Design review of an antibody Fv against a bacterial DUF1249 domain-containing protein

The binder covered a surface made of two helical stretches and the loops beside them, on a bacterial DUF1249 domain-containing protein. The surface had basic residues toward one side, an aspartate toward the other, and a loop bearing proline and leucine in between. All structures and changes in binding described here are predictions from a computational model, and none was observed in an experiment.

Target sequence, possibly one domain of the protein: MPHRFDISRIIALLKKNPLTSKVEILTLDEIERRGFYKLRCTLISSKYKLDIKYIKTENDFLYSYQLYANRDVARWDNEPHYPNLRNYPHHYHYKENVSASEFSGEPIEDIKKVFSLVSEIIDSI

Starting design: VH: EVQLVESGGGLVQPGGSLRLSCAASGFILRKYLIHWVRKAPGKGLEWVARILQLVGRTRYADSVKGRFTISADTSKNTAYLQMNSLRAEDTAVYYCSRGKDPDDTVFHYWGQGTLVTVSS VL: DIQMTQSPSSLSASVGDRVTITCRASQDIYDELAWYQEKPGKAPKLLIYSADKLQSGVPSRFSGSRSGTDFTLTISSLQPEDFATYYCQQDYSTDPTFGQGTKVEIK

Structure prediction before any mutation:
């Protein structure tokens, strides 16, 4: 559970990043302490998108960062499916493999890590 | 060791042109935002322009938009600021700068600066 | 366009004094603020980032704080080498902007 969740700050951070050409709000549903959020960043190359999803409940916070083009490229999420990985439940899907990620679950911190990794992936292609 | 070295400053007449260079060493320039920041005599600091060469993204302050062009040459690990239609108010020490992380707009590393004087 | 207003424009203080410099943002910028020191003939030097985080190699007598849109740089015990001009800079928007600067003079 992040210490502070601020969707307006998250959107500003996405728009500020030099890789982002457009940010779309696909879903923004908040009721009391629950929320469901879905955003889409179109990246400067135009063929890559980063879909961002947050689900906030009273006791749980789930995130997903999905990089894709015509097909899926990479995903960072915290779905609790891989208990044997370091830093469980945080994990990373890339090239049909699942590995540990160093994410904290804090969106502001993790988004910066996502864009750093996206930059490396785009440079390698 | 991260280093940035500016060159190309000098005296130029109003309406003239000048090209500044920022030679980088100790890191791969195309992967980082590279900024130009200037300090005019008797005034404060002003951000001027930036480039992320990896994706060809540039941005300019309103005060220089349309007159200045930022670029980079990956093979020389060097950024450039082409300054056209120069005005007296463009007189300043020009610094190139980089943050700690590739996408930073906080300036951790600075060159020594190069002086541009625009005077009749 | 986010305006950063520094105060005072200049001040004089003695070695050992506690010095406080204020910077106000024209809108909410969260903690996205940096402080720089500039000495004559030298490039600016980053002191504080993220409002209150000390840059590596900067003496611990420098500290930063935030209250809403008001940001403060404090020098707890002024030293002779702290004679300089200080700038705040917001890092929230796509276009970074600086305060006008505060000149600190040693009495």
């Amino acid at each position: 559970m992040p210490h502070r969740f601020d969707i307006s700050r998250i959107i500003a951070l996405l728009k500020k990043n030099p890789l982002t050409s457009k940010v779309e709000i696909l879903t923004l549903d908040e009721i009391e302490r629950r929320g469901f959020y879905k955003l889409r960043c179109t990246l400067i190359s135009s063929k890559y998108k980063l879909d961002i999803k947050y689900i906030k409940t009273e006791n749980d916070f789930l995130y997903s960062y999905q990089l894709y083009a015509n097909r899926d490229v990479a995903r960072w999420d915290n779905e609790p499916h891989y208990p044997n990985l370091r830093n469980y439940p945080h994990h990373y899907h890339y090239k049909e493999n699942v590995s540990a990620s160093e994410f904290s679950g804090e969106p502001i911190e993790d988004i910066k890590k996502v864009f750093s990794l996206v930059s490396e992936i785009i440079d390698s292609i | 060791e991260v280093q940035l070295v500016e060159s190309g400053g000098g005296l130029v007449q109003p309406g003239g042109s000048l090209r500044l260079s920022c030679a980088a060493s100790g890191f791969i320039l195309r992967k980082y935002l590279i900024h130009w920041v200037r300090k005019a005599p008797g005034k404060g600091l002003e951000w001027v322009a930036r480039i992320l060469q990896l994706v060809g993204r540039t941005r300019y302050a309103d005060s220089v938009k349309g007159r200045f062009t930022i670029s980079a040459d990956t093979s020389k690990n060097t950024a450039y600021l082409q300054m056209n239609s120069l005005r007296a108010e463009d007189t300043a020490v020009y610094y190139c700068s980089r943050g700690k992380d590739p996408d930073d707009t906080v300036f951790h590393y600075w060159g020594q600066g190069t002086l541009v004087t625009v005077s009749s | 366009d986010i305006q950063m207003t520094q105060s005072p424009s200049s001040l004089s203080a003695s070695v050992g004094d506690r010095v406080t410099i204020t910077c106000r943002a024209s809108q909410d910028i969260y903690d996205e603020l940096a402080w720089y020191q500039e000495k004559p003939g030298k490039a600016p030097k980053l002191l504080i980032y993220s409002a209150d985080k000390l840059q590596s190699g900067v003496p611990s007598r420098f500290s930063g704080s935030r209250s809403g849109t008001d940001f403060t740089l404090t020098i707890s015990s002024l030293q002779p080498e702290d004679f300089a001009t200080y700038y705040c800079q917001q890092d929230y928007s796509t276009d970074p902007t600086f305060g006008q600067g505060t000149k600190v003079e040693i009495k």

Numbering runs sequentially along each chain and follows no antibody scheme. Binder residues are marked heavy or light. At the start, the light chain faced the target's D6, R9, A12 and K16, while the heavy chain reached from K16 across the P18 loop to I44 and D123. Each step was made on the running best and compared with it.

Step 1. Light Y to K at position 30 was computed to be highly unfavorable. The tyrosine in CDR-L1 had hydrogen-bonded to the target's D6 and lain against D6 and R9. With lysine, the complex could not be placed reliably. Although lysine might have paired with D6, it probably could not replace the ring's packing, and it brought positive charge toward R9.

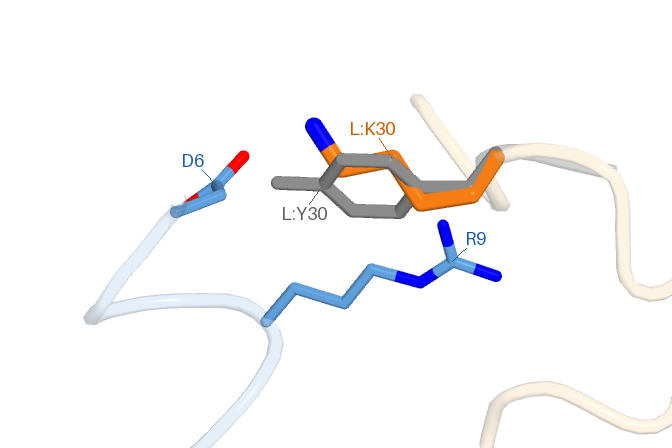
Light Y to K at position 30, laid onto the earlier pose near target D6 and R9, with the old side chain gray, the new one orange and target residues blue. Here and below, any dashes link polar atoms that lie close in one sampled model; a bond that most other predictions lack is treated as absent in the text.

Step 2. Heavy L to F at position 33, with heavy R to K at position 57, ranked far worse. Heavy L33 had rested on the target's P18, while heavy R57 had hydrogen-bonded to the backbone of P18 and T20 and touched I44. No dependable pose emerged. The ring may have crowded the proline, or lysine may have served the backbone poorly, but the two effects could not be separated.

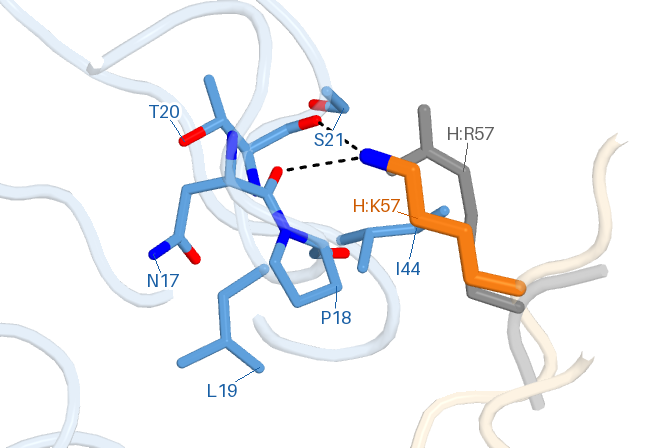
Heavy R to K at position 57, with target P18, T20, I44 and nearby loop residues.

Step 3. Heavy L to Q at position 52 and L to D at position 54 were together predicted to be very harmful. These CDR-H2 leucines had packed against the target's P18 and D123, respectively. The variant's binding mode was uncertain. Plausibly, glutamine was a poor cover for the nonpolar proline ring, or the new aspartate was repelled by D123.

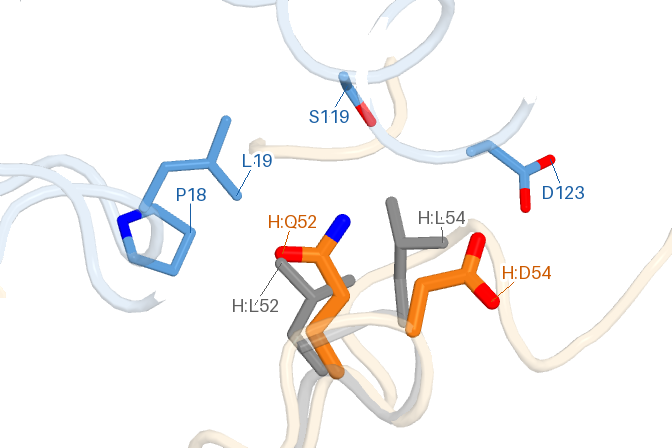
Heavy L to Q at position 52 and L to D at position 54, laid onto the earlier pose near target P18, L19, S119 and D123.

Step 4. Pairing heavy L to V at position 52 with light Y to R at position 92 ranked much worse. The leucine had met the target's P18, and the CDR-L3 tyrosine had covered A12. Without a trustworthy pose, the cause was a matter of inference: valine may have fallen short of the proline, and arginine added positive charge near the target's R9 and K16.

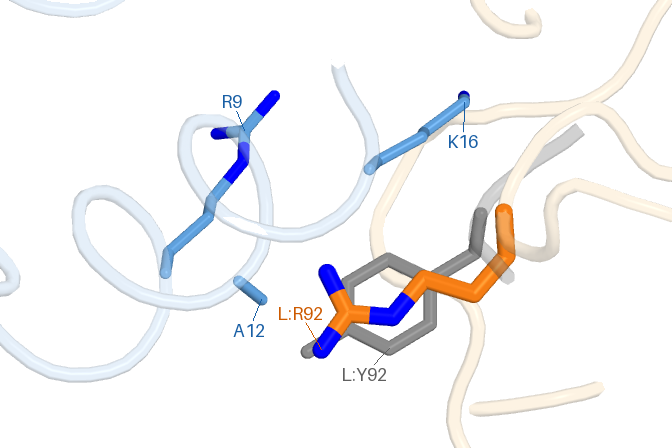
Light Y to R at position 92, with target R9, A12 and K16.

Step 5. Heavy L to M at position 33, combined with light Y to F at position 92, was computed to be strongly unfavorable. The original residues had touched the target's P18 and A12, and the variant gave no settled arrangement. Both replacements were chemically mild, one making a nonpolar chain unbranched and the other removing a hydroxyl, so the old contacts did not explain so large a loss.

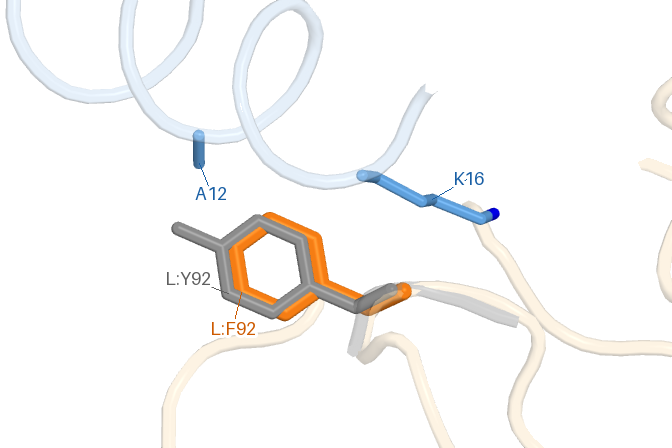
Light Y to F at position 92, with target A12 and K16.

Step 6. On its own, light T to N at position 94 ranked far worse. The CDR-L3 threonine had packed against the target's K16, and the model could not dock the variant with confidence. Asparagine lacks threonine's methyl group and beta branch, which may have mattered for meeting the lysine's hydrocarbon stem or for shaping the loop.

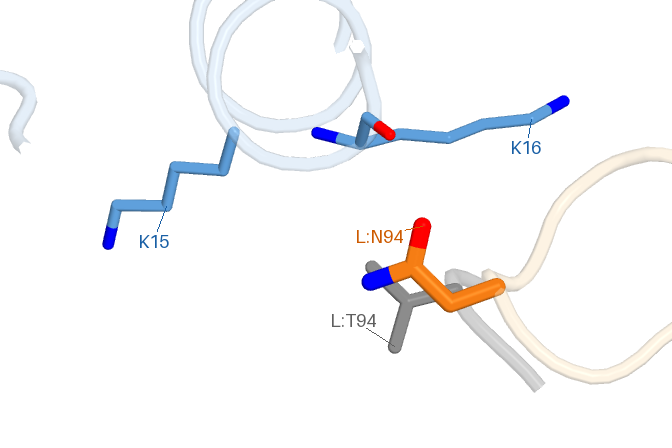
Light T to N at position 94, with target K15 and K16.

Step 7. Heavy T to M at position 105 and light Y to D at position 30 were predicted to be severely harmful as a pair. The CDR-H3 threonine had both hydrogen-bonded to and packed against the target's K16, and the tyrosine had engaged D6 and R9. The new pose was unreliable. Methionine had no hydroxyl to offer, while aspartate gave up the ring and put negative charge near D6. Either could have been responsible.

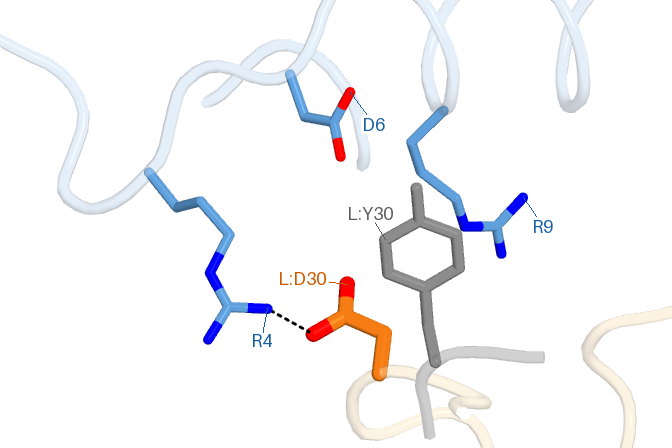
Light Y to D at position 30, with target R4, D6 and R9.

Step 8. Heavy R to K at position 30, with light Y to A at position 92, ranked far below the running best. The CDR-H1 arginine had formed a salt bridge with the target's D123, and the tyrosine had covered A12. No convincing complex was found. Lysine preserved the charge whereas alanine removed a whole ring, making lost packing a reasonable but unproven explanation.

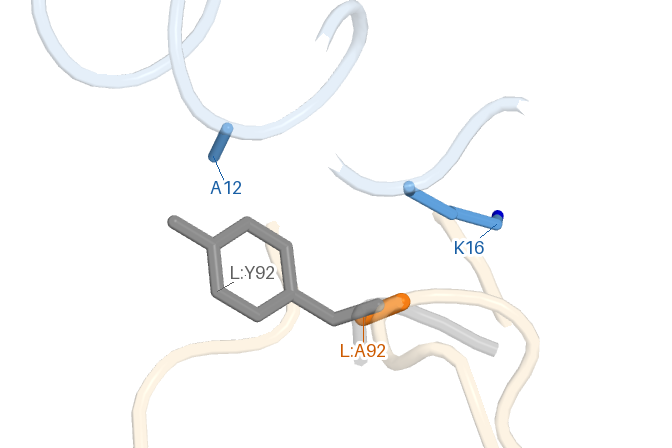
Light Y to A at position 92, with target A12 and K16.

Step 9. Light D to E at position 31, together with light Y to F at position 92, was computed to be favorable. Glutamate kept the salt bridge to the target's R9, and phenylalanine still lay against A12. The unchanged contacts did not explain the gain, though a longer acid might reach R9 more easily, and alanine's methyl group has no need of a hydroxyl partner. Since light F92 was tolerated here, heavy M33 became the likelier culprit in step 5. Both replacements were carried into the new running best.

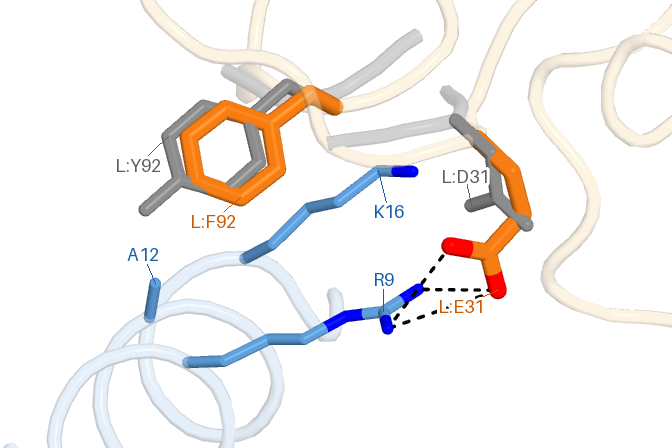
Light Y to F at position 92 and D to E at position 31, with target R9, A12 and K16.

Step 10. Heavy L to K at position 54, with light Y to K at position 30, ranked far worse. In the running best, the leucine had packed against the target's S119 and D123, and the tyrosine still held D6 and R9. The variant could not be positioned reliably. Light K30 had already been damaging alone, so this said little about heavy K54, except that a possible pairing with D123 did not rescue it.

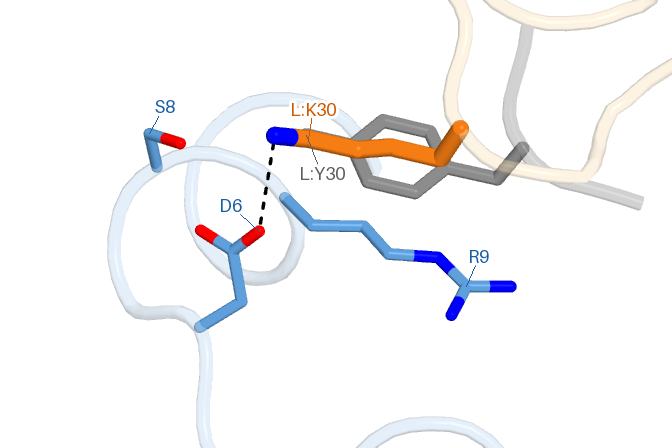
Light Y to K at position 30, with target D6, S8 and R9.

Step 11. Light Y to V at position 30 and E to Q at position 32 were jointly predicted to be very harmful. The tyrosine had bonded to the target's D6 and packed against R9, with which the glutamate had formed a salt bridge. The resulting pose was doubtful. Removing both the ring and the charge probably weakened the hold on R9 in two ways.

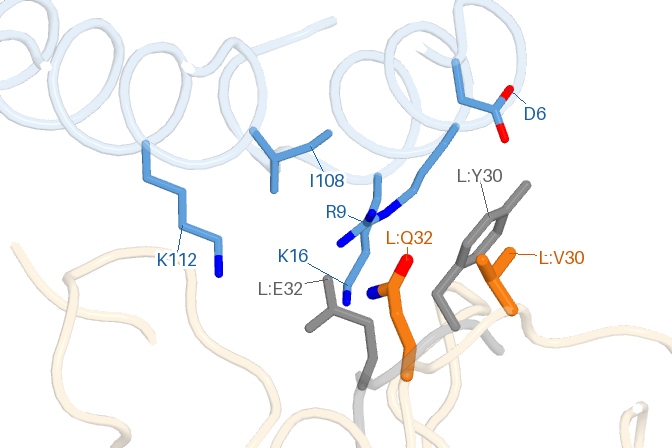
Light Y to V at position 30 and E to Q at position 32, with target D6, R9, K16, I108 and K112.

Step 12. Heavy L to I at position 33, made alone, was computed to be highly unfavorable. Leucine had rested on the target's P18, whereas isoleucine yielded no credible pose. The two are equal in size and differ in branching, which suggested that this site depended on shape as well as nonpolar character.

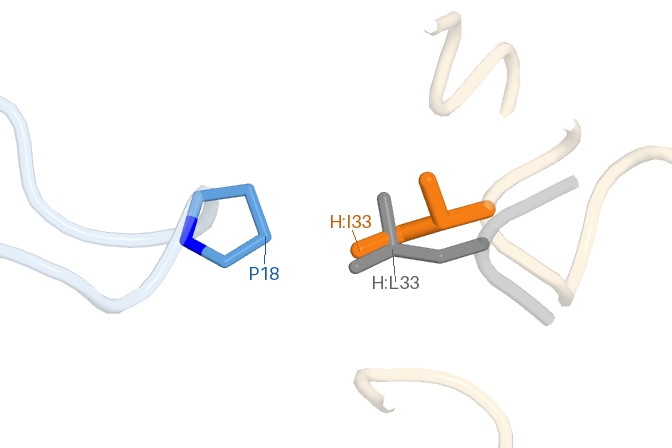
Heavy L to I at position 33, with target P18.

Step 13. Heavy K to H at position 31, with light Y to S at position 30, ranked much worse. The lysine had formed salt bridges with the target's E120 and D123, and the tyrosine had met D6 and R9. The model left the variant's placement unresolved. Histidine is shorter than lysine and mostly neutral, and serine retains a hydroxyl without tyrosine's reach or ring, so either replacement could have cost contacts.

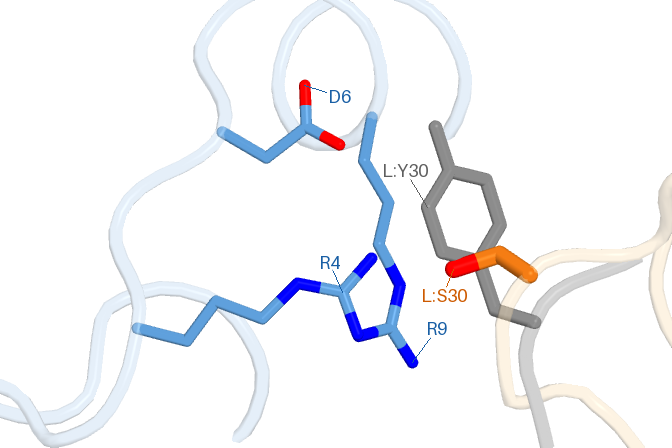
Light Y to S at position 30, with target R4, D6 and R9.

Step 14. Heavy L to V at position 33 and light E to D at position 32 were together predicted to be harmful. Valine only grazed the target's P18, where leucine had packed against it, while aspartate preserved the salt bridge to R9. Thinner packing was the likelier cause, although it was not isolated. The contacts did not reveal why this variant kept a pose when the isoleucine variant had not.

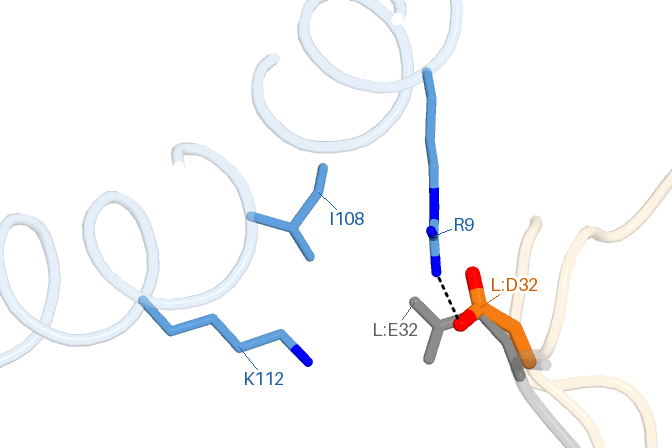
Light E to D at position 32, with target R9, I108 and K112.

Step 15. Heavy R to N at position 57 ranked better. Asparagine kept the hydrogen bond to the backbone of the target's P18 and the contact with I44, but gave up the bond to T20. Neither that bond nor the positive charge was evidently required. A compact amide may have served the backbone at less cost than a long, flexible cation. This design became the running best.

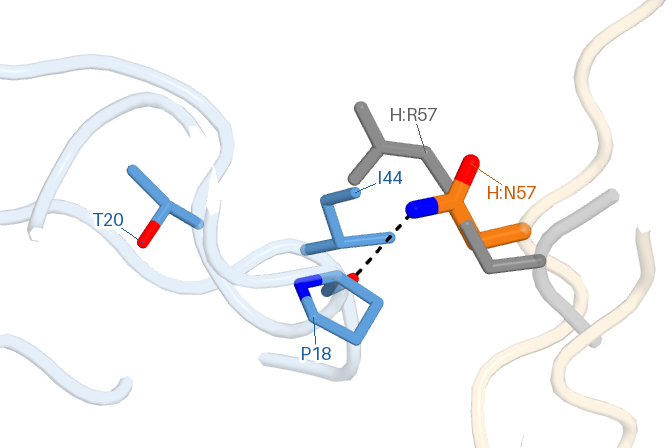
Heavy R to N at position 57, with target P18, T20 and I44.

Step 16. Heavy Q to K at position 53, with heavy D to H at position 103, was computed to be favorable. Position 53 made no lasting target contact before or after. In CDR-H3, histidine retained the aspartate's hydrogen bond to the target's N17 and its packing on P18, and added packing against N17, L19 and F115. Light R66 also no longer sat near the target's like-charged R4. The ring's wider contact was a plausible source of the gain, though it was not tested alone. Both replacements joined the running best.

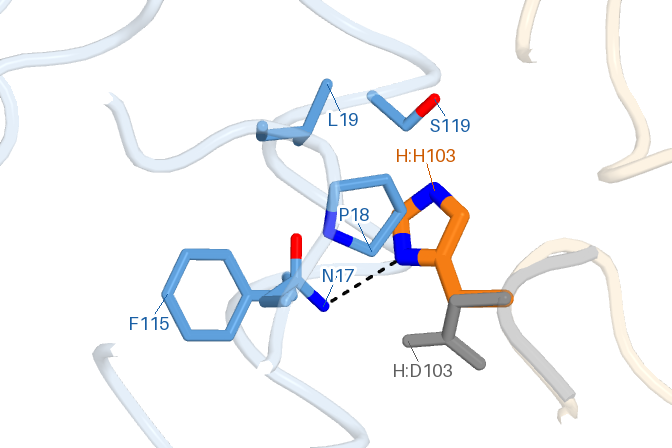
Heavy D to H at position 103, with target N17, P18, L19, F115 and S119.

Step 17. Heavy R to F at position 30, with light D to T at position 91, ranked worse. Phenylalanine touched the target's D123 but could not form the arginine's salt bridge. Threonine kept the backbone hydrogen bond to K16 and lost the aspartate's salt bridge. Elsewhere, heavy T105 stopped packing on K16, and light R66 again approached R4. New packing of heavy K31 on D123 and a hydrogen bond from heavy H103 to S119 apparently did not make up for these changes.

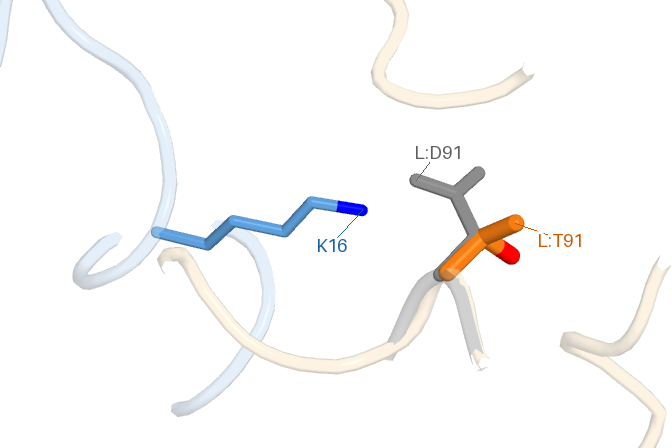
Light D to T at position 91, with target K16.

The best design overall was the one from step 16, which ranked far better than the start and had a confidently predicted interface. It carried light E31 and F92, and heavy K53, N57 and H103.

Final design: VH: EVQLVESGGGLVQPGGSLRLSCAASGFILRKYLIHWVRKAPGKGLEWVARILKLVGNTRYADSVKGRFTISADTSKNTAYLQMNSLRAEDTAVYYCSRGKDPHDTVFHYWGQGTLVTVSS VL: DIQMTQSPSSLSASVGDRVTITCRASQDIYEELAWYQEKPGKAPKLLIYSADKLQSGVPSRFSGSRSGTDFTLTISSLQPEDFATYYCQQDFSTDPTFGQGTKVEIK

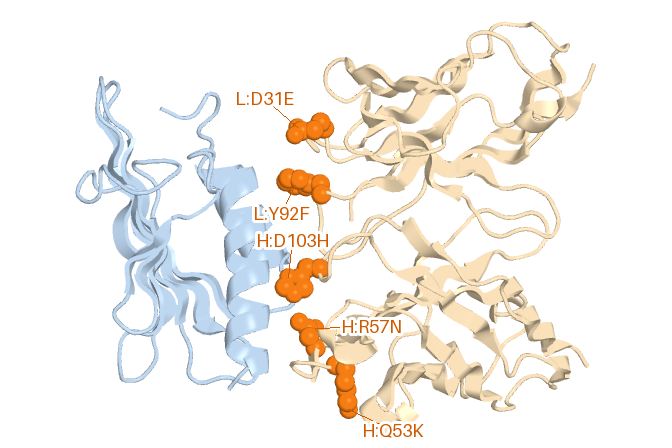
The whole final complex, with the target pale blue, the binder pale orange and the side chains that differ from the start as orange spheres.

For this target, the predictions favored a closely fitted, largely nonpolar center with complementary charges on either side. Around the target's P18, L19 and I44, the preferred design had leucines at heavy 33 and 52, heavy V55, a small hydrogen-bonding amide at heavy 57, and a histidine at heavy 103 that bonded to N17 and reached F115. On the basic side, it had acids at light 31 and 32 for R9, light D91 for K16, and threonines at light 94 and heavy 105 against that same lysine. Aromatic rings suited light 30, where tyrosine also bonded to D6, and light 92, over A12. At D123, heavy R30 and K31 supplied positive charge, with heavy L54 packing alongside.

The clearest things to avoid, each predicted to be very harmful alone, were lysine at light 30, asparagine at light 94 and isoleucine at heavy 33. On evidence from paired replacements, the predictions also argued against other substitutes for light Y30 or heavy L33, non-aromatic residues at light 92, polar or shorter side chains in place of the CDR-H2 leucines, and removal of the charges facing R9, K16 and D123.